# Substitutions in an antibody Fv at the surface of a response regulator

An exposed tryptophan stands out at this binding site, a broad aromatic side chain among small, polar and charged neighbours. It belongs to a two-component response regulator protein from Pirellulaceae, the target here; proteins of this family relay signals in bacteria. The binder is an antibody Fv, with heavy-chain residues marked H: and light-chain residues marked L:. Both structures and binding outcomes below are computed by a predictive model, not measured. Residues are numbered sequentially along each chain as shown, not by an antibody scheme.

Target sequence: MQSLHVLVIEDDVDFANTLEMTLRASHHHVTVTHNWLSVMAKLRTDDFDLIVADVETPTGNGLTALEFLNQDDAVAKIEKVFVTGRDDAETMRRCREMNAAYLHKTPRVFAELDEFVRSICNTPARVHA

Starting Fv: VH: QVQLQESGPGLVAPSQSLSITCTVSGFSLTSSIVNWVRQPPGKGLEWLGMIDDDGDTAYNSALKSRLSISKDNSKSQVFLKMNSLHTDDTARYYCARQPKQSLDYWGQGTTVTVSS VL: DIVLTQSPASLSASVGETVTITCRASGNIDDDLAWYQQKQGKSPQLLVYYASRLEDGVPSRFSGSGSGTQYSLKINSLQPDDFGSYYCQHNFLVSTFGGGTKLEIK

The predicted pose of the binder on its target:
């Protein structure tokens, strides 16, 4: 089964650990970061297939940060999913505008994330850069 | 309980370097961001820079050539170094914790006077 | 880089009055704004983050509001303990502070 390289940006350490464990249980490679300076550093050194991002994050909210980073075409090509406690229409609109998936933080979010990642693995797209 | 405490030289001559240590307790530097902020006498707050949980840094662009921030996670210490001091660098220097966007806990600050 | 402009630079008011301090950003900052209070000789203290969220332990007579480029801190029914300086702050990768507003007792 296809393994993805996943970059997680989540400052809640316990939630980030659960995201990591969920993805690793499906045999993906996971890099966890807790702020956007760390994300930028990892993007310079490594290649990723998916970014899993929270919105309320240090050094910049995730919507603004990814809108900024997507100005680089190499980053814009990476699949994105927001996992957030925000549920307002503006948040959902901004996710759609950057062609990013949106998952609300509920008890079911880990199963929903696994389903989303599986859908990426089944899409005919490049596996490695 | 979260605490930060700055320790610095007090008086420094112009052209020399400033070194300040921030000692933290009640939280881990491996899961937190620490900022440095200064305040000249009678003036406002000026952000100097930060160091994140992974050791990555960001600096005030006007001061970047003179600043260096580092840390020792095992000693719970963050270090600020500023080179080529001017009398305008006279200020109270603070370290502060950043859990999200904002600075929720601040040290008492340490005053540094740059004078010949 | 974002520039934050606070107004007024100073303000005199009496105990019991309601005051509003403003912070204008040079570009959209998406509610990434905090407010701090600094009493004479003390360290700054966080009052408000994400533009409108009150830090735990801060009295409810403080409130933050605004969006886009225009933000305000409102202090209802001023108490003697509220006099001092107030700063707004924005953080996106790097950080910046407003110039401050000094609130003095009349």
């Amino acid at each position: 089964m296809q393994s993805l390289h996943v970059l997680v940006i989540e400052d809640d350490v316990d939630f980030a650990n659960t995201l990591e464990m969920t993805l690793r249980a499906s045999h993906h490679h996971v890099t966890v970061t807790h702020n956007w300076l760390s994300v930028m550093a990892k993007l310079r050194t490594d290649d990723f297939d998916l970014i899993v991002a929270d919105v309320e994050t240090p050094t910049g909210n995730g919507l603004t940060a990814l809108e900024f980073l997507n100005q680089d075409d190499a980053v814009a090509k990476i699949e994105k999913v927001f996992v957030t406690g925000r549920d307002d229409a503006e948040t959902m609109r901004r996710c759609r505008e950057m062609n990013a998936a949106y998952l609300h933080k509920t008890p079911r979010v880990f199963a929903e994330l696994d389903e989303f990642v599986r859908s990426i693995c089944n899409t005919p797209a490049r596996v490695h850069a | 309980q979260v605490q930060l405490q700055e320790s610095g030289p007090g008086l420094v001559a112009p052209s020399q370097s400033l070194s300040i240590t921030c000692t933290v307790s009640g939280f881990s530097l491996t899961s937190s961001i620490v900022n440095w902020v200064r305040q000249p006498p009678g003036k406002g707050l000026e952000w100097l820079g930060m160091i994140d949980d992974d050791g990555d840094t960001a600096y005030n662009s006007a001061l970047k050539s003179r600043l260096s921030i580092s840390k020792d996670n095992s000693k719970s210490q963050v270090f600020l170094k500023m080179n080529s001091l001017h009398t305008d660098d006279t200020a109270r220097y603070y370290c502060a914790r950043q859990p999200k966007q904002s600075l929720d806990y601040w040290g008492q600050g340490t005053t540094v006077t740059v004078s010949s | 880089d974002i520039v934050l402009t606070q107004s007024p630079a100073s303000l005199s008011a009496s105990v019991g009055e309601t005051v509003t301090i403003t912070c204008r950003a040079s570009g959209n900052i998406d509610d990434d704004l905090a407010w701090y209070q600094q009493k004479q000789g003390k360290s700054p203290q966080l009052l408000v983050y994400y533009a409108s969220r009150l830090e735990d332990g801060v009295p409810s007579r403080f409130s933050g509001s605004g969006s886009g480029t225009q933000y305000s801190l409102k202090i209802n029914s001023l108490q003697p303990d509220d006099f001092g300086s107030y700063y707004c702050q924005h953080n996106f990768l790097v950080s910046t502070f407003g110039g401050g507003t000094k609130l003095e007792i009349k």

The tryptophan is target Trp36. In the starting model, L:Leu93 packs against it and against target Leu37 and Met40, while L:Phe92 covers target Gly60, Thr64, Ala65 and Phe68. The heavy chain brings a row of acidic residues in CDR-H2 to target Asn35 and Ser38, and CDR-H3 lies along the target loop from Glu56 to Gly60. Each mutant below is compared with the current lead, which at first is this starting Fv.

1. The mutant H:Asp53→Glu + H:Asp56→Asn changes two acidic positions in CDR-H2, and it is predicted to diminish binding. H:Asp53 packs on target His34 and hydrogen-bonds to target Asn35; glutamate keeps the hydrogen bond but loses the packing. H:Asp56 hardly meets the target, whereas asparagine packs on target Leu37. Elsewhere, L:Asp32 loses its hydrogen bond to target Asn61 and L:Phe92 its packing on Phe68. These losses may outweigh the new contact, though the pair cannot be separated. The starting Fv remains the current lead.

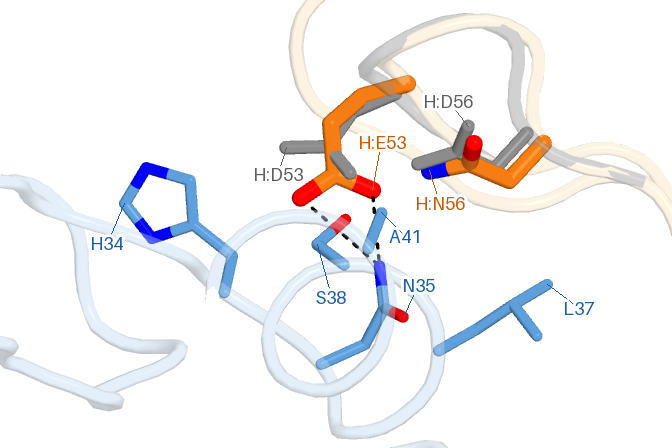
Close-up of H:Asp53→Glu and H:Asp56→Asn near target His34, Asn35 and Leu37, with the old side chains gray, the new ones orange and the target residues blue. These views use one predicted model apiece and draw its polar contacts as dashes; the text follows the consensus of the predictions, so the two can differ.

2. With H:Asp54→Glu + L:Asn91→Val, computed binding goes up, and this mutant becomes the current lead. In CDR-H2, H:Asp54 hydrogen-bonds to target Ser38; glutamate instead forms a salt bridge with target Lys42. The longer acidic side chain probably suits that lysine. In CDR-L3, residue 91 makes only slight contact with the target Pro58 to Gly60 stretch, before and after, so its share in the gain is unclear. The improvement comes despite H:Lys100 losing its salt bridge with target Asp11.

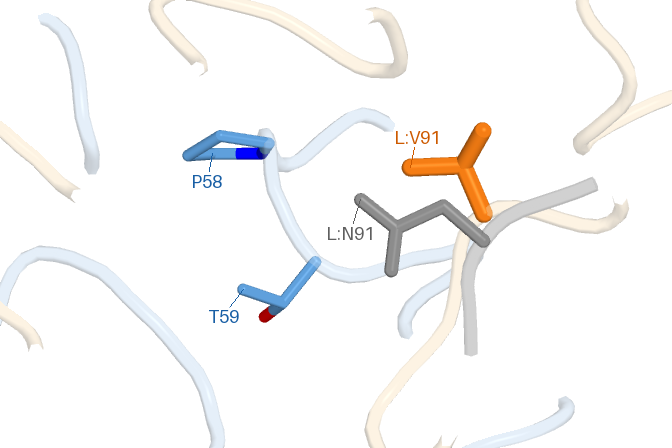
Close-up of L:Asn91→Val beside target Pro58 and Thr59.

3. Next come H:Asp56→Arg + L:Tyr50→Phe, and the modelled interaction gets much weaker. In the current lead, H:Asp56 packs on target Leu37, while L:Tyr50, in CDR-L2, packs on target Glu56 and hydrogen-bonds to target Arg86. Arginine reverses the charge at position 56, and phenylalanine lacks the hydroxyl that tyrosine can use for hydrogen bonding. The model does not place either new side chain reliably, so the contacts cannot say which change does the harm. The lead is unchanged.

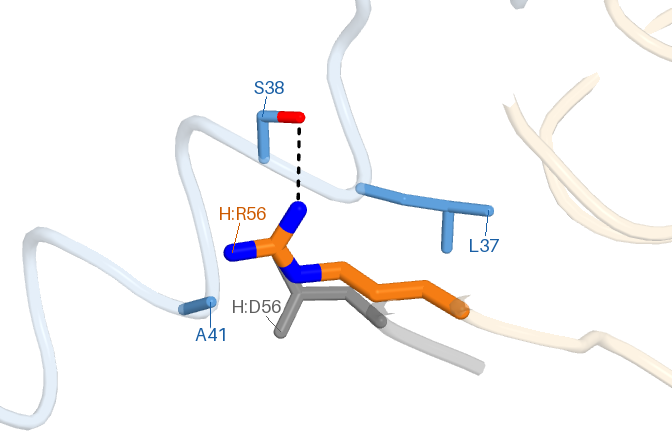
Close-up of H:Asp56→Arg near target Leu37, Ser38 and Ala41.

4. The mutant L:Asp32→Val + L:Arg53→Ala removes two charges from the light chain, and predicted affinity decreases sharply. L:Asp32, in CDR-L1, packs on target Gly60 and Asn61 and hydrogen-bonds to the backbone of Asn61; valine keeps only a faint touch on Asn61. L:Arg53, in CDR-L2, holds a salt bridge with target Glu56, and alanine has no charge to replace it. The heavy-chain salt bridge from H:Glu54 to target Lys42 also disappears. Losing polar and charged partners together plausibly explains the drop, without showing which residue matters more. The mutant is set aside.

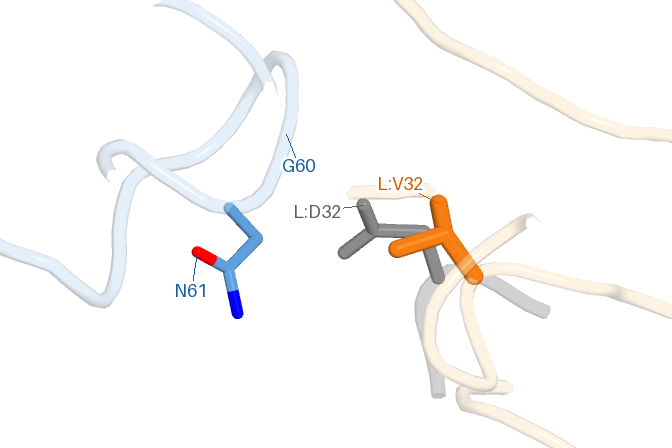
Close-up of L:Asp32→Val beside target Gly60 and Asn61.

5. For L:Asp32→Glu + L:Phe92→Tyr, computed binding again goes down by a large margin. Glutamate reproduces the aspartate's contacts with target Gly60 and Asn61. The visible change is in CDR-L3, where L:Phe92 packs on target Gly60, Thr64 and Ala65 but tyrosine keeps only Gly60. The added hydroxyl may be unwelcome beside this partly nonpolar patch. The H:Glu54 salt bridge to target Lys42 is lost as well, so the blame cannot be fixed on one substitution. The current lead stands.

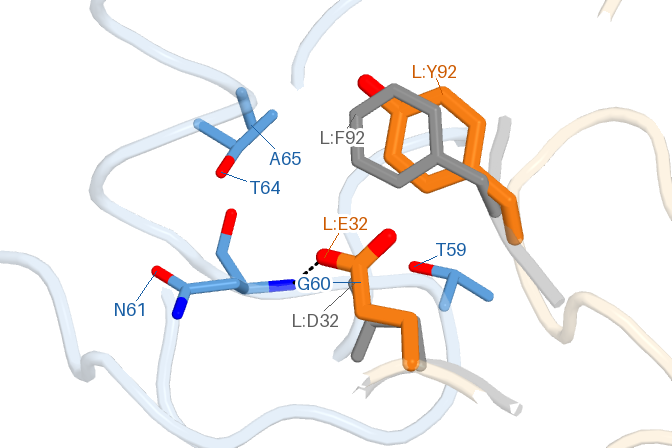
Close-up of L:Phe92→Tyr and L:Asp32→Glu near target Gly60, Asn61, Thr64 and Ala65.

6. Combining L:Tyr50→Ser + L:Phe92→Trp is predicted to diminish binding. Serine at position 50 has no steady contact with the target, giving up tyrosine's packing on Glu56 and its hydrogen bond to Arg86. Tryptophan at position 92 still packs on target Gly60, Thr64 and Ala65, so its contacts reveal no clear fault. H:Met50 also stops packing on target Leu37. The small serine probably leaves contact unfilled, but the larger ring at 92 may contribute too. The lead carries on as before.

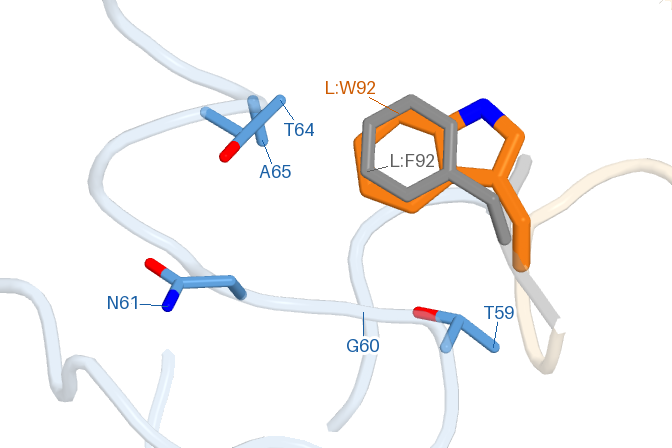
Close-up of L:Phe92→Trp near target Gly60, Thr64 and Ala65.

7. H:Gln101→Asn is a lone substitution in CDR-H3, and its predicted affinity increases, making it the new current lead. Glutamine hydrogen-bonds to the backbone of target Thr57 and packs on Pro58; asparagine hydrogen-bonds to the backbone of Pro58 instead. L:Tyr50 now hydrogen-bonds to the backbone of Thr57, giving up Arg86. The shorter amide side chain remains polar and seems to suit this stretch of loop better. Because nothing else is altered, the gain belongs to this substitution.

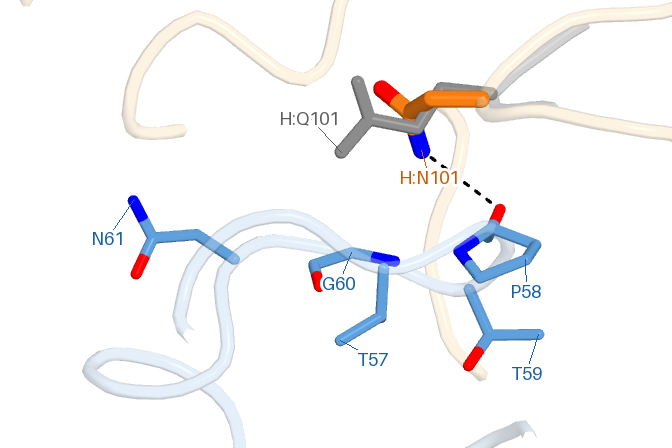
Close-up of H:Gln101→Asn along the target loop at Thr57, Pro58 and Gly60.

8. The mutant H:Asp52→Ser + L:Tyr50→Phe has a weaker modelled interaction than the current lead. H:Asp52, in CDR-H2, hydrogen-bonds to target Asn35 and Ser38 and packs on Asn35 and Leu37; serine keeps only the packing on Leu37. In CDR-L2, phenylalanine packs on target Glu56 but gives up tyrosine's hydrogen bond to the backbone of Thr57. Lost hydrogen bonding on both chains is a likely reason, with the two contributions unresolved. The lead does not change.

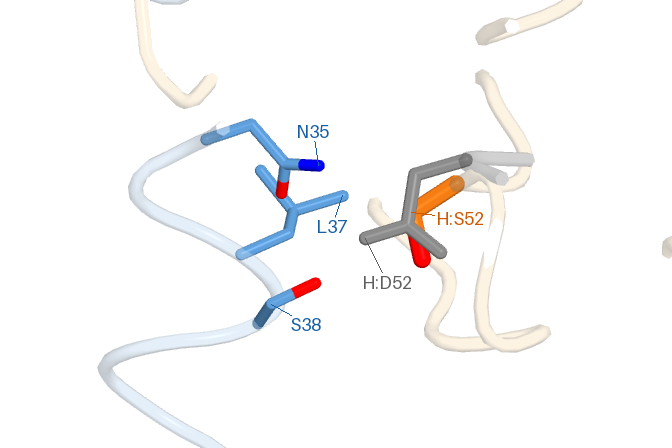
Close-up of H:Asp52→Ser near target Asn35, Leu37 and Ser38.

9. When L:Asp32→Gly + L:Phe92→Leu are introduced, computed binding goes down. Glycine has no side chain, and the aspartate's contacts with target Gly60 and Asn61 vanish. Leucine still packs on target Gly60, Thr64 and Ala65, though it lacks phenylalanine's aromatic ring. L:Asp31 gains a salt bridge with target Arg86, yet H:Asn101 loses its hydrogen bond to the backbone of Pro58. The missing acidic side chain may be costly, but the pair leaves this unproven. The mutant is not carried forward.

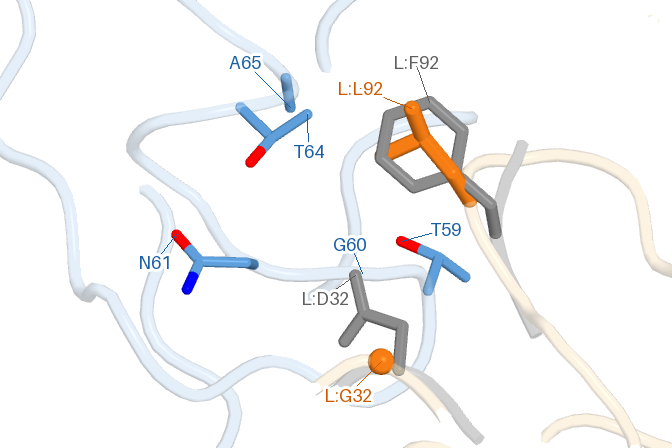
Close-up of L:Phe92→Leu and L:Asp32→Gly near target Gly60, Asn61, Thr64 and Ala65.

10. On its own, H:Asp56→Gln leaves predicted affinity about the same. Aspartate packs on target Leu37; glutamine does so too and also reaches Ala41. The extra packing brings no evident benefit, and losing the negative charge brings no evident penalty. Position 56 therefore seems to tolerate this neutral, polar side chain. The current lead keeps its aspartate.

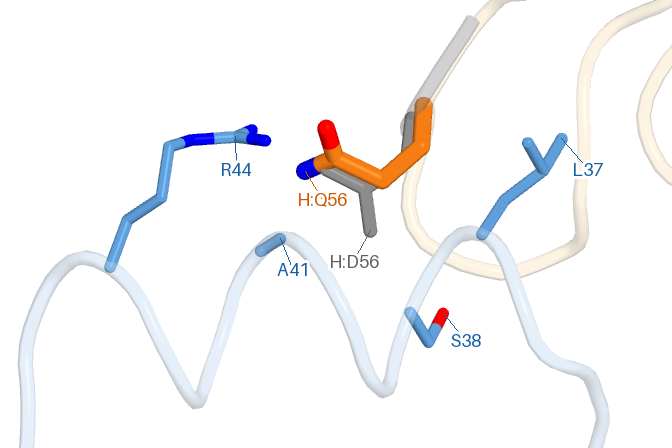
Close-up of H:Asp56→Gln near target Leu37 and Ala41.

11. The mutant H:Gln98→Leu + L:Asp30→Tyr is predicted to boost binding and becomes the current lead. In CDR-H3, glutamine's hydrogen bond to the backbone of target Pro58 gives way to leucine packing on that proline. In CDR-L1, L:Asp30 has a salt bridge with target Arg94 and a hydrogen bond to Thr64, but lies near the like-charged Glu67; tyrosine packs on Glu90 and Arg94 instead. The gain may reflect better packing at both sites, although neither substitution can claim it alone.

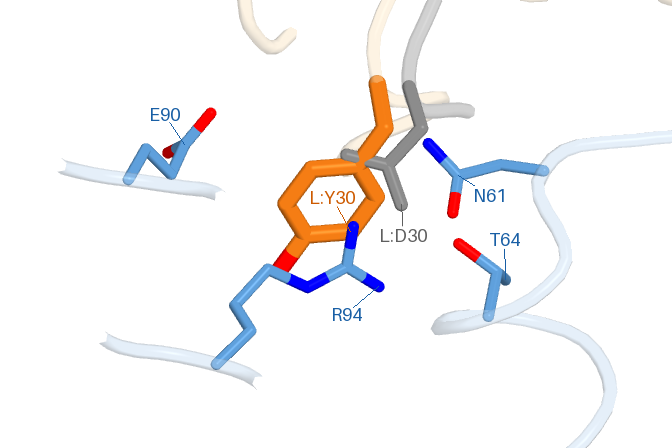
Close-up of L:Asp30→Tyr near target Asn61, Thr64, Glu90 and Arg94.

12. With H:Asp52→Lys + L:Phe92→Asp, the modelled interaction becomes far weaker. H:Asp52 hydrogen-bonds to target Asn35 and Ser38, and L:Phe92 packs on Gly60, Thr64 and Ala65. Lysine reverses the first residue's charge, while aspartate puts a charge where an aromatic ring sat. Either change could be disruptive, but neither new side chain has a dependable modelled position, so the contacts cannot divide the loss. The lead is retained.

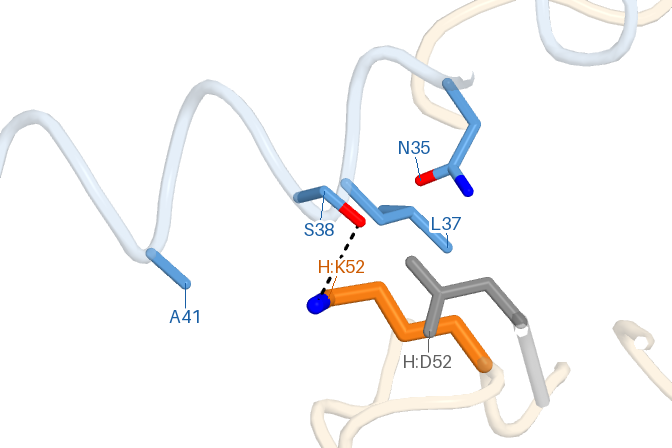
Close-up of H:Asp52→Lys near target Asn35, Leu37 and Ser38.

13. Predicted affinity decreases for H:Asp56→Tyr + H:Leu98→Val. Tyrosine extends the packing at position 56 from target Leu37 to Ser38 and Ala41, and valine still packs on Pro58. H:Asn101, however, loses its hydrogen bond to the backbone of Pro58. That loss may matter more than the added packing, but the contacts do not settle which substitution is responsible. The previous lead stays in place.

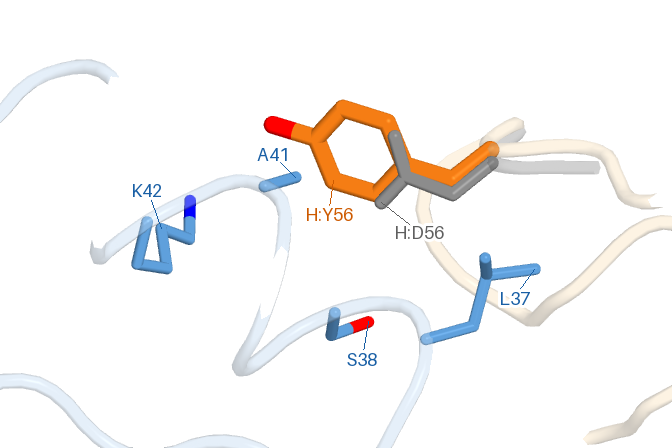
Close-up of H:Asp56→Tyr near target Leu37, Ser38 and Ala41.

14. L:Tyr30→Trp, made alone in CDR-L1, produces no clear change in computed binding. Tyrosine packs on target Glu90 and Arg94; tryptophan keeps both contacts and adds Thr64. Both are large aromatic residues, which probably explains why one can stand in for the other. The additional contact does not translate into a predicted gain, and the lead retains tyrosine.

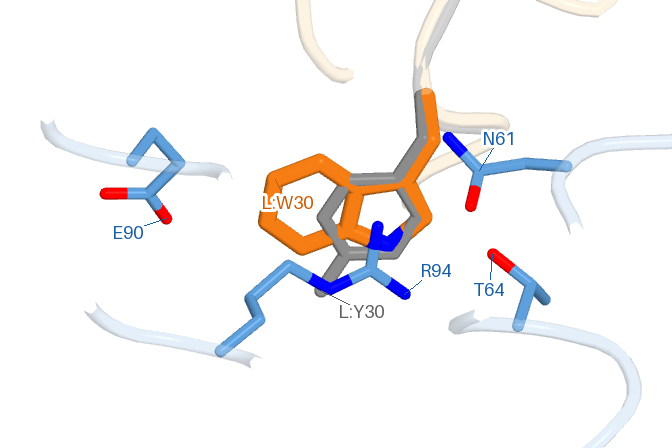
Close-up of L:Tyr30→Trp near target Thr64, Glu90 and Arg94.

15. Swapping in H:Glu54→Thr + H:Asn101→Leu makes the modelled interaction much weaker. Threonine cannot replace glutamate's salt bridge with target Lys42 and only grazes Ser38. Leucine loses asparagine's side-chain hydrogen bond to the backbone of Pro58; a backbone-to-backbone hydrogen bond with Pro58 and packing on Gly60 appear instead. H:Lys100 also regains a salt bridge with target Asp11, evidently without rescuing the mutant. Loss of charge and side-chain polarity is a reasonable explanation, shared between the two sites. The lead is kept.

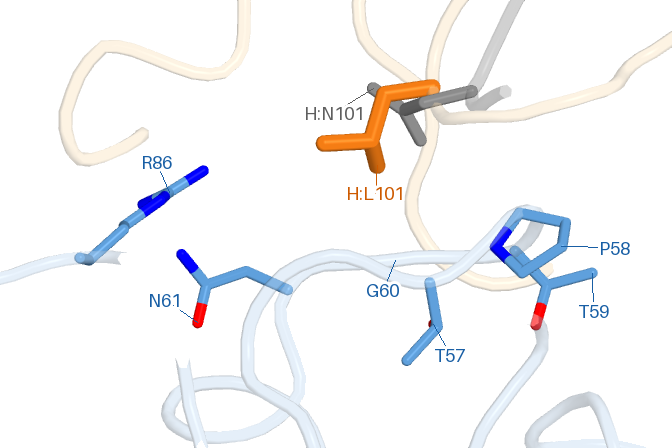
Close-up of H:Asn101→Leu near target Pro58 and Gly60.

16. The mutant H:Leu98→Asn + L:Tyr30→Asp is predicted to diminish binding. Asparagine trades leucine's packing on target Pro58 for a hydrogen bond to its backbone. Aspartate gives up the packing on Glu90 but forms a salt bridge with Arg94 and a hydrogen bond to Thr64. These polar contacts apparently do not compensate for the packing lost, though the two sites again change together. The current lead is not replaced.

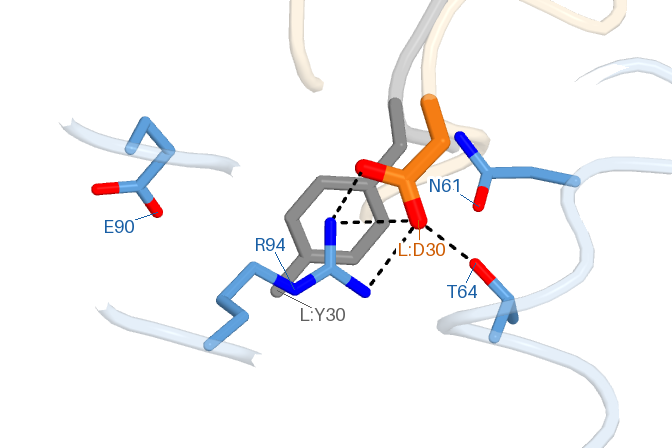
Close-up of L:Tyr30→Asp near target Asn61, Thr64, Glu90 and Arg94.

The best design overall is therefore the mutant from paragraph 11. It combines H:Asp54→Glu, L:Asn91→Val, H:Gln101→Asn, H:Gln98→Leu and L:Asp30→Tyr, and its predicted affinity is far higher than that of the starting Fv.

Final Fv: VH: QVQLQESGPGLVAPSQSLSITCTVSGFSLTSSIVNWVRQPPGKGLEWLGMIDDEGDTAYNSALKSRLSISKDNSKSQVFLKMNSLHTDDTARYYCARLPKNSLDYWGQGTTVTVSS VL: DIVLTQSPASLSASVGETVTITCRASGNIYDDLAWYQQKQGKSPQLLVYYASRLEDGVPSRFSGSGSGTQYSLKINSLQPDDFGSYYCQHVFLVSTFGGGTKLEIK

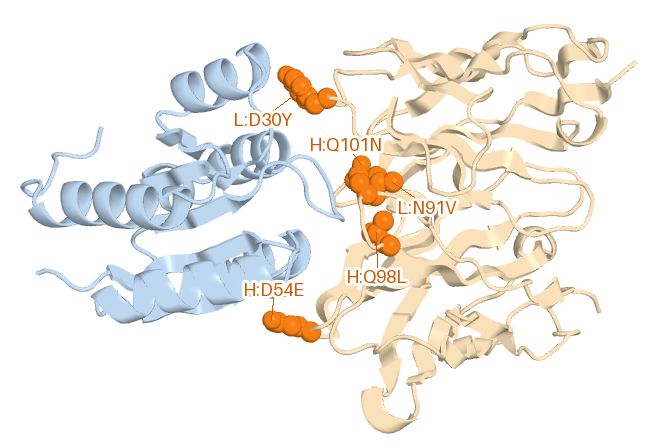
The whole final complex, with the target pale blue, the binder pale orange and the side chains that differ from the start shown as orange spheres.

What this target wants, as far as the predictions show, is a binder that matches polar and charged groups at some positions and packs at others. In CDR-H2, they favor aspartate at H:52, facing target Asn35 and Ser38, and glutamate at H:54, facing Lys42. Position H:56 is more forgiving: glutamine alone is neutral, while the arginine, asparagine and tyrosine mutants fare worse only in combinations.

In CDR-H3, asparagine at H:101 has the clearest support, since it improves predicted binding by itself. Leucine at H:98 and a large aromatic residue at L:30 are favored as a pair; at L:30, tyrosine and tryptophan are interchangeable in the model.

Elsewhere on the light chain, the predictions favor keeping phenylalanine at L:92 against Gly60, Thr64 and Ala65, aspartate at L:32 near Asn61, tyrosine at L:50, and arginine at L:53 opposite Glu56. Every replacement tried at these positions lowers predicted binding, but always beside another substitution, so their separate weights remain uncertain. The safest course is to avoid reversing charge at H:52, placing a charge at L:92, or stripping away the polar partners of Lys42 and the Glu56 to Asn61 loop. More contact is not enough: added packing at H:56 and L:30 brings no predicted gain.